# Tuning a nanobody against ribosomal protein uS10

The target is uS10, a protein of the small ribosomal subunit. The site spans a helix, a neighbouring pair of strands and the adjoining loops.

Target sequence: MAGQKIRIRLKAYDHEAIDASARKIVETVTRTGARVVGPVPLPTEKNVYCVIRSPHKYKDSREHFEMRTHKRLIDILDPTPKTVDALMRIDLPASVDVNIQ

Starting nanobody: QVQLQESGGGLVQAGGSLRLSCAASGTTSRIRLNGWYRQAPGKERELVAGIWSSGSTYYADSVKSRFTISRDNAKNTVYLQMNSLKPEDTAVYYCAALAQGDSLRIYWGQGTQVTVSS

Computed backbone of the complex, before any changes:
């Protein structure tokens, strides 16, 4: 009973992909009878990149690109044998980075 | 990509012991969960034991106290120590890893036969 928890951290640049993956995890786990907390959004990471569009353009012709890393946290409480098997068999797209603790 | 190679299967008398090994190669830092599955003739493949990167373990009820999963991170190898074997443990045993390659997905070894004679 005490202390059986699986913590899943998701990261993605694509907001729709991370939410779809989070839903898939929650639905899969819930079918196995385990209790789920989340998905909880974590602070979004933002990176700004400066690139020159053309190397032959004058130097005042620059573009800025913003990359946002969306993050979600999912806790699975009291996982059952079916829960662990379902997680082992899950398939998530490459655009979503997954860490399981 | 992760590649898994099992060893240690064989024929053993009831009450005996075997130790299965699963050597992982490739992008082993991307493995999130390791597990052992088994499939007896005419039955579905079932999860027998699992181990998280944290070291926490899981066992199916049918093998609790008899089987022990462990991991040697230096060798990228996962073990299944099987004690007090019974004829119903007869199956092909598969090593599995849930790993982040291109996508997050399960990777399988080829399987190793364990036969427990009465």

All structures and binding effects here are computed, not measured. Residues are numbered sequentially along each chain, not by an antibody scheme. Each step mutates the nanobody and is compared with the incumbent, the best design so far.

## Step 1: R32F

In CDR1, R32 hydrogen-bonds to the backbone of target V98 and rests against target I100. What happens with phenylalanine here?

Result: R32F is predicted to improve binding and joins the incumbent. The ring lies along target V98, N99 and I100, while binder R30 takes over the backbone bond. Binder W52 gains target I100 and leaves V84. A flat, nonpolar side chain probably suits this strand.

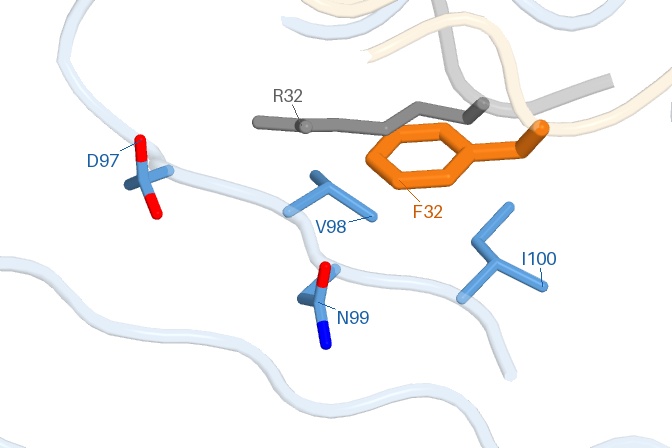
R32F beside target D97, V98, N99 and I100, with the old side chain gray, the new one orange and target residues blue, as in all close-ups. Dashes in these pictures mark polar contacts in a single prediction; the description keeps to bonds found in a majority of the models.

## Step 2: Y58W

Y58 in CDR2 contacts V84 on the target helix. How does a larger aromatic fare?

Result: Predicted binding is much weaker, and the incumbent stays. The variant has no reliably modelled pose, so poor fit of the larger ring is only a guess.

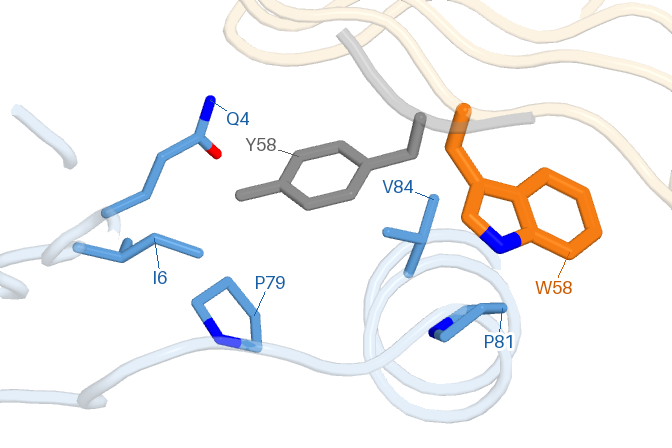
Y58W with target Q4, I6, P79, P81 and V84.

## Step 3: S56T/D102G

S56 in CDR2 grazes target Q4, and D102 in CDR3 grazes target A94. What follows from adding a methyl group to one and removing the other's side chain?

Result: The pair is predicted to boost binding, and both mutations are carried forward. T56 settles against target Q4, while G102 remains marginal. Binder Q100 gains a bond to the target V96 backbone and contact with V98, and binder S103 leaves target A94. Closer packing or a more adaptable CDR3 could be responsible, but neither mutation can be credited alone.

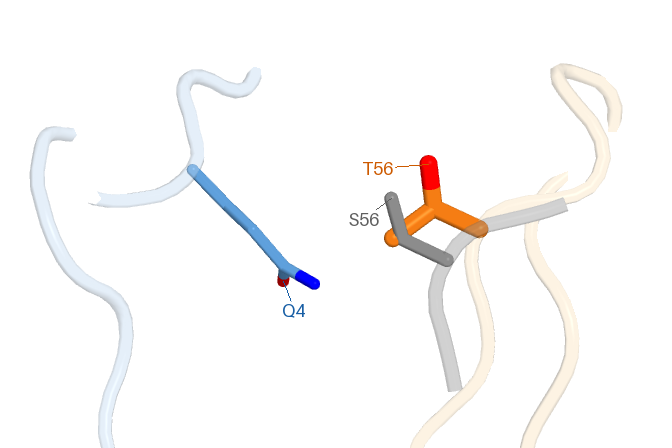
S56T next to target Q4.

## Step 4: A97Y

A97, at the base of CDR3, only brushes target M88. What does tyrosine do here?

Result: A97Y is expected to hurt badly and is discarded. Y97 still hardly reaches target M88, so contacts do not explain the loss. The ring may crowd the nanobody's own structure.

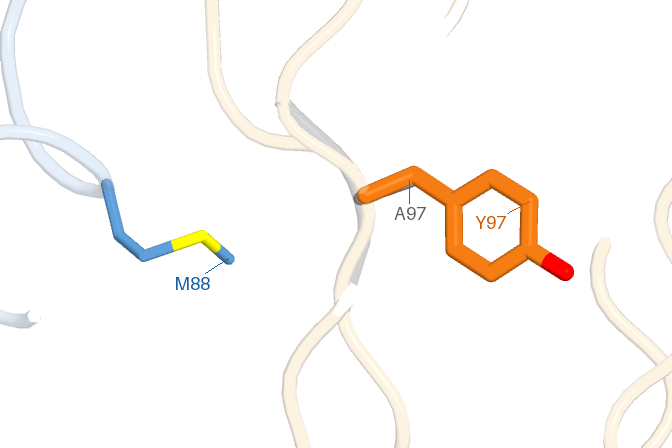
A97Y near target M88.

## Step 5: I106W

I106 in CDR3 sits against target M88. How does tryptophan compare?

Result: This variant is predicted to bind far more weakly and is dropped. No dependable pose emerges. Tryptophan may fit poorly among the binder side chains around the methionine.

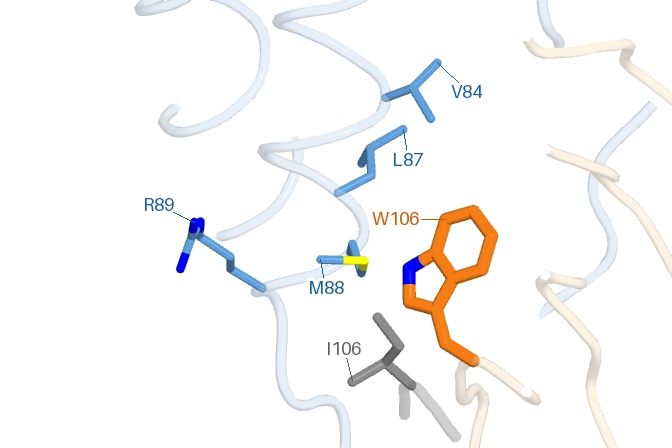
I106W with target V84, L87, M88 and R89.

## Step 6: L33F

L33 in CDR1 meets target V84 and M88. What if it becomes aromatic?

Result: L33F is predicted to impair binding severely, so leucine stays. The model cannot place the variant with confidence. Both residues are hydrophobic, which points to size or shape as the likely problem.

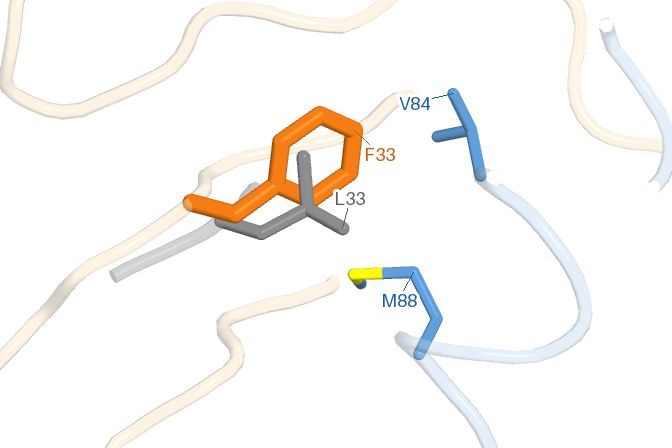
L33F facing target V84 and M88.

## Step 7: L104N

L104 in CDR3 forms a backbone-to-backbone hydrogen bond with target L92, and its side chain nestles against target L92 and V98. What does a polar residue of similar size do?

Result: Predicted binding falls steeply, and the mutation is rejected. The pose is uncertain. Asparagine could in principle keep the backbone bond, so the likelier cost is an amide in a greasy site.

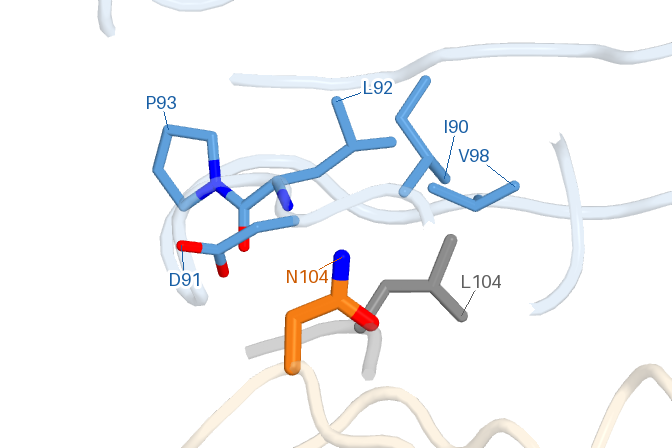
L104N with target I90, D91, L92, P93 and V98.

## Step 8: F32L/G35D

In CDR1, F32 covers target V98, N99 and I100, while G35 is barely within reach of target M88. How do leucine and aspartate fare together?

Result: The pair is predicted to diminish binding sharply and is not kept. L32 loses target N99, and D35 presses on target M88. Binder Y37, L47 and S103 lose target M88, D85 and P93 respectively, although binder L47 gains target P81 and binder T56 gains target I6. Burying a charge against methionine is plausibly costly, but the two effects cannot be separated.

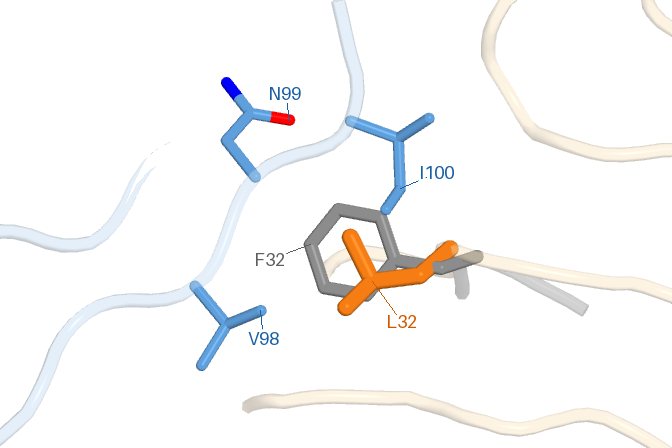
F32L beside target V98, N99 and I100.

## Step 9: L104W/R105H

L104 holds its backbone bond to target L92 and contacts target L92 and V98. Its neighbour R105 skims target I90 and D91. What happens with rings at both positions?

Result: Binding is predicted to be far weaker, and the incumbent stands. With no trustworthy pose, the cause is open. Tryptophan may overfill the leucine's site, or losing arginine near target D91 may matter.

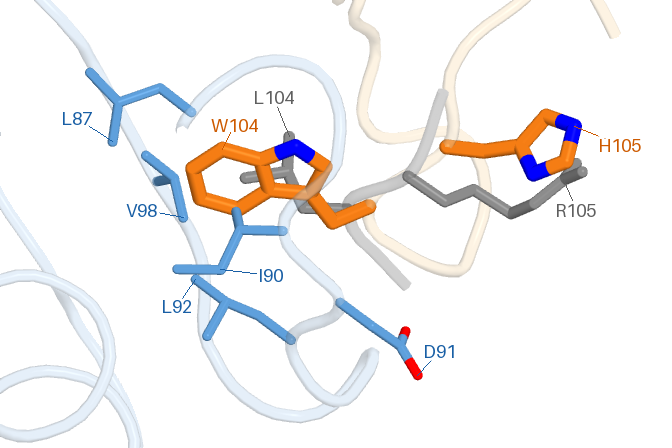
L104W/R105H with target L87, I90, D91, L92 and V98.

## Step 10: I106L

I106 leans on target M88. What does its isomer leucine do?

Result: I106L is expected to hurt greatly and is set aside. L106 still contacts target M88, and binder Q100 even gains target D97, so contacts give no explanation. Isoleucine branches at the beta carbon, next to the backbone, and that shape may matter.

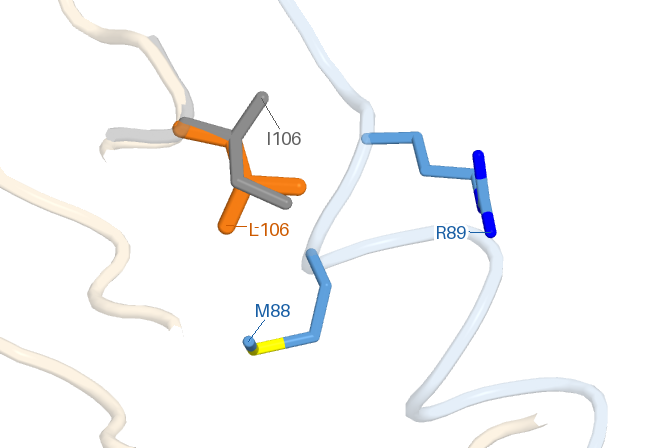
I106L by target M88 and R89.

## Step 11: Y58W

Y58 still contacts target V84. How does tryptophan fare now that the incumbent carries S56T/D102G?

Result: The mutation is predicted to impair binding, though less severely than before, and tyrosine stays. This time W58 is modelled against target I6, P79 and V84. Touching more of the target evidently need not mean fitting it better.

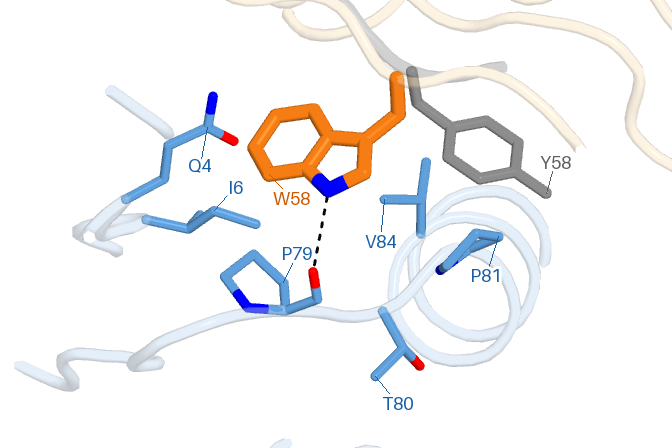
Y58W with target Q4, I6, P79, T80, P81 and V84.

## Step 12: I106T

I106 offers target M88 a purely nonpolar contact. What about the smaller, polar threonine?

Result: Predicted binding is about the same, and the incumbent is retained. T106 contacts target M88 and hydrogen-bonds to its backbone. Binder A96 gains target M88 as binder L98 loses it, and binder Q100 gains target D97. Threonine shares isoleucine's beta branch, which leucine and tryptophan lack, so branching may be what this position needs.

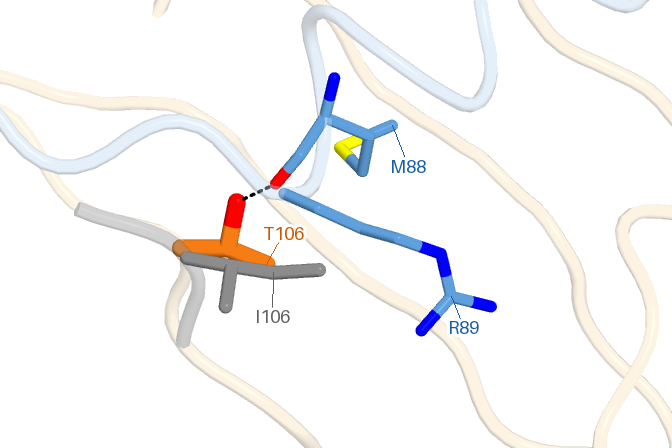
I106T by target M88 and R89.

## Step 13: N34W

N34 in CDR1 makes only glancing contact with target M88. What does a much larger side chain do?

Result: N34W is expected to make little difference and is not adopted. W34 is just as marginal to target M88, suggesting that the side chain points away from the interface.

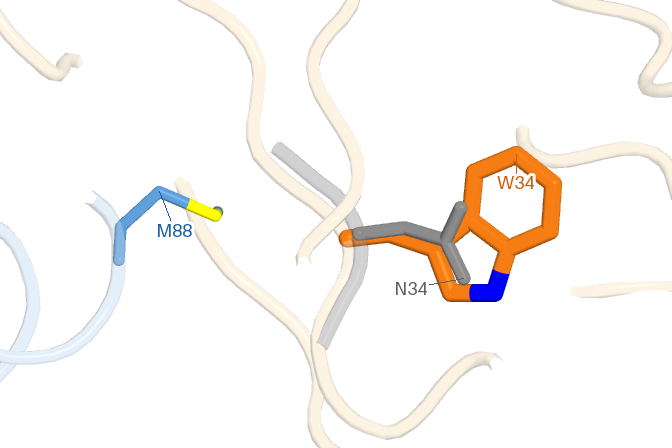
N34W near target M88.

## Step 14: N34G

The same N34 lies at the fringe of target M88. What if its side chain is removed?

Result: N34G is predicted to diminish binding greatly, so asparagine remains. G34 still grazes target M88, but binder L47 loses target D85. Since tryptophan is tolerated, glycine's flexibility is a likelier cause than loss of the amide. It may loosen the backbone that positions binder L33.

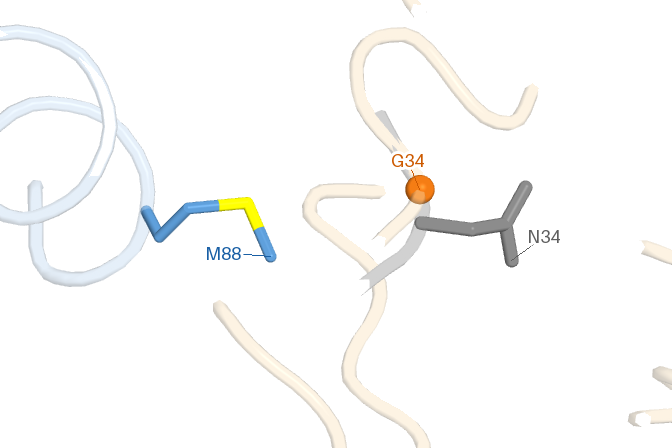
N34G near target M88.

## Step 15: L98F

L98 in CDR3 is another contact for target M88. How does phenylalanine perform in its place?

Result: The variant is predicted to bind much more weakly and is discarded. Its pose is unreliable. As at binder position 33, a rigid ring may not fit where leucine does.

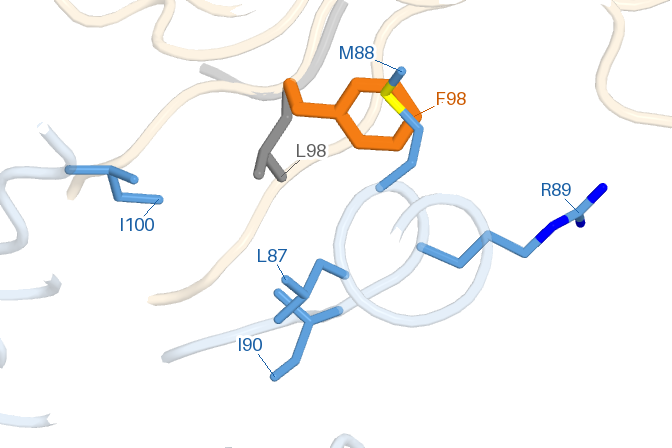
L98F, overlaid on the incumbent's pose, with target L87, M88, R89, I90 and I100.

## Step 16: Q100L

Q100 in CDR3 hydrogen-bonds to the backbone of target V96 and V98 and lies against V98. What does a hydrophobic replacement do?

Result: Predicted binding is far weaker, and glutamine is kept. L100 scarcely reaches target D97 and V98, although binder S103 regains target A94. Leucine's side chain cannot hydrogen-bond, which probably leaves the strand's exposed backbone without a partner.

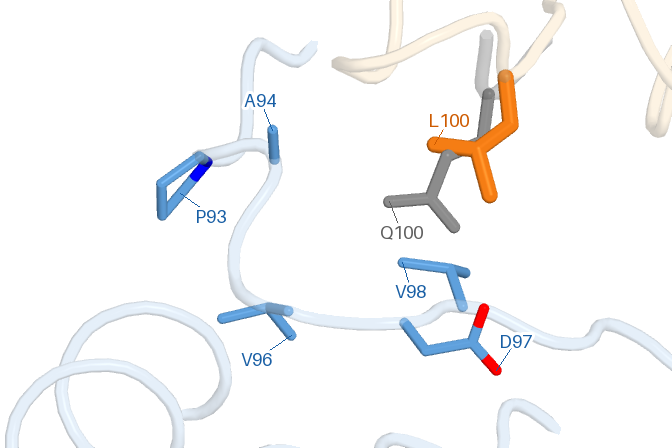
Q100L with target P93, A94, V96, D97 and V98.

## Step 17: W52L

W52 in CDR2 spans target I6, L87 and I100. What happens with the smaller leucine?

Result: W52L is predicted to improve binding and enters the incumbent. L52 keeps only the contact with target I6, so contacts alone do not explain the gain. Removing bulk may let the rest of the interface seat more comfortably.

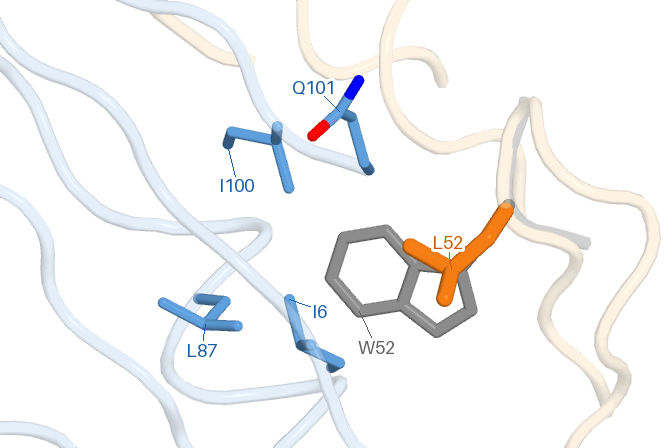
W52L with target I6, L87, I100 and Q101.

## Step 18: L52Q

L52 now rests on target I6. How does polar glutamine compare?

Result: Predicted binding is essentially unchanged, and leucine stays. Q52 keeps target I6 and hydrogen-bonds to the backbone of target Q101, while binder L33 gains target L87. Moderate size seems to matter more here than polarity.

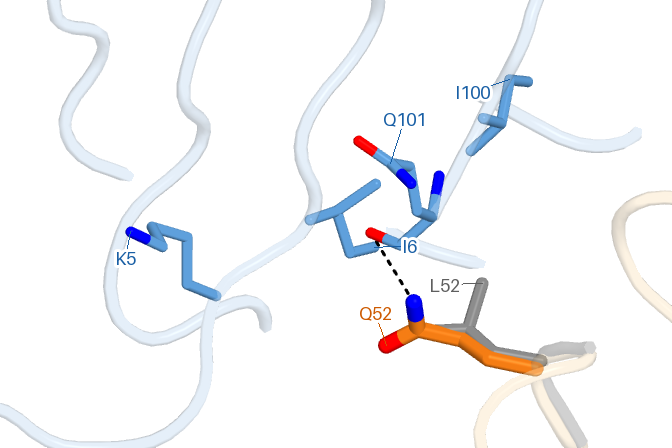
L52Q with target K5, I6, I100 and Q101.

## Step 19: Y58G/A96V

Y58 lies against target P79 and V84, and A96, at the base of CDR3, brushes target M88. What comes of shrinking one and enlarging the other?

Result: The pair is expected to hurt, and neither mutation is kept. G58 only grazes target M1, while V96 now contacts target M88. Losing the ring may outweigh that gain, but valine could also be crowding its neighbours.

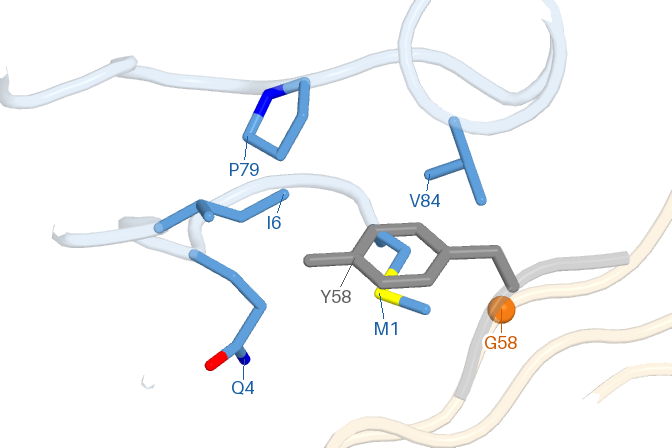
Y58G with target M1, Q4, I6, P79 and V84.

## The final design

The best design overall carries R32F/W52L/S56T/D102G. It is predicted to bind far more tightly than the starting nanobody, with a confidently modelled interface.

Final nanobody: QVQLQESGGGLVQAGGSLRLSCAASGTTSRIFLNGWYRQAPGKERELVAGILSSGTTYYADSVKSRFTISRDNAKNTVYLQMNSLKPEDTAVYYCAALAQGGSLRIYWGQGTQVTVSS

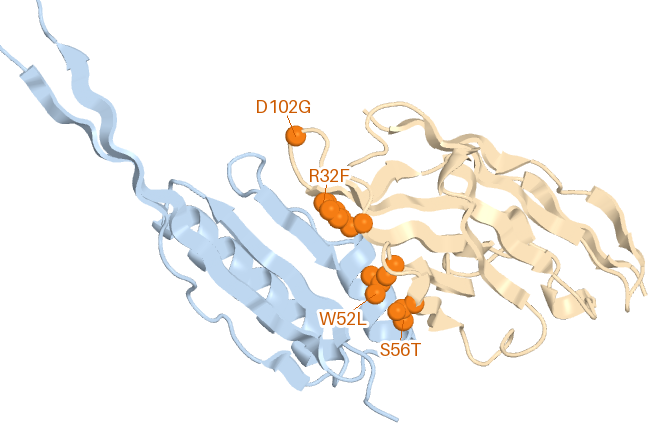
The final complex, with the target pale blue, the binder pale orange and side chains that differ from the start shown as orange spheres.

## What this target wants

On the helix, the predictions favor a close-fitting nonpolar surround for target M88, supplied by binder L33, L98 and I106 with framework Y37. Position 106 appears to need beta branching, from isoleucine or threonine. Binder Y37 also hydrogen-bonds to target D85, binder L47 covers target V84 and D85, and binder Y58 covers target P79 and V84.

Along the target's V96 to I100 stretch, they favor both packing and backbone hydrogen bonds. Binder F32 provides an aromatic face, and binder Q100 an amide for the backbone. Binder R30 bonds to the target V98 backbone and forms a salt bridge with target D97. Binder L104 pairs a backbone bond to target L92 with a nonpolar side chain against target L92 and V98. Near target I6, a medium-sized residue at binder position 52 is preferred, and T56 and G102 are supported only as a pair.

The predictions argue against larger aromatics at binder positions 33, 58, 97, 98 and 106, and against leucine at 100 or 106, asparagine at 104 and glycine at 34. Added contacts alone are a poor guide to predicted binding on this target.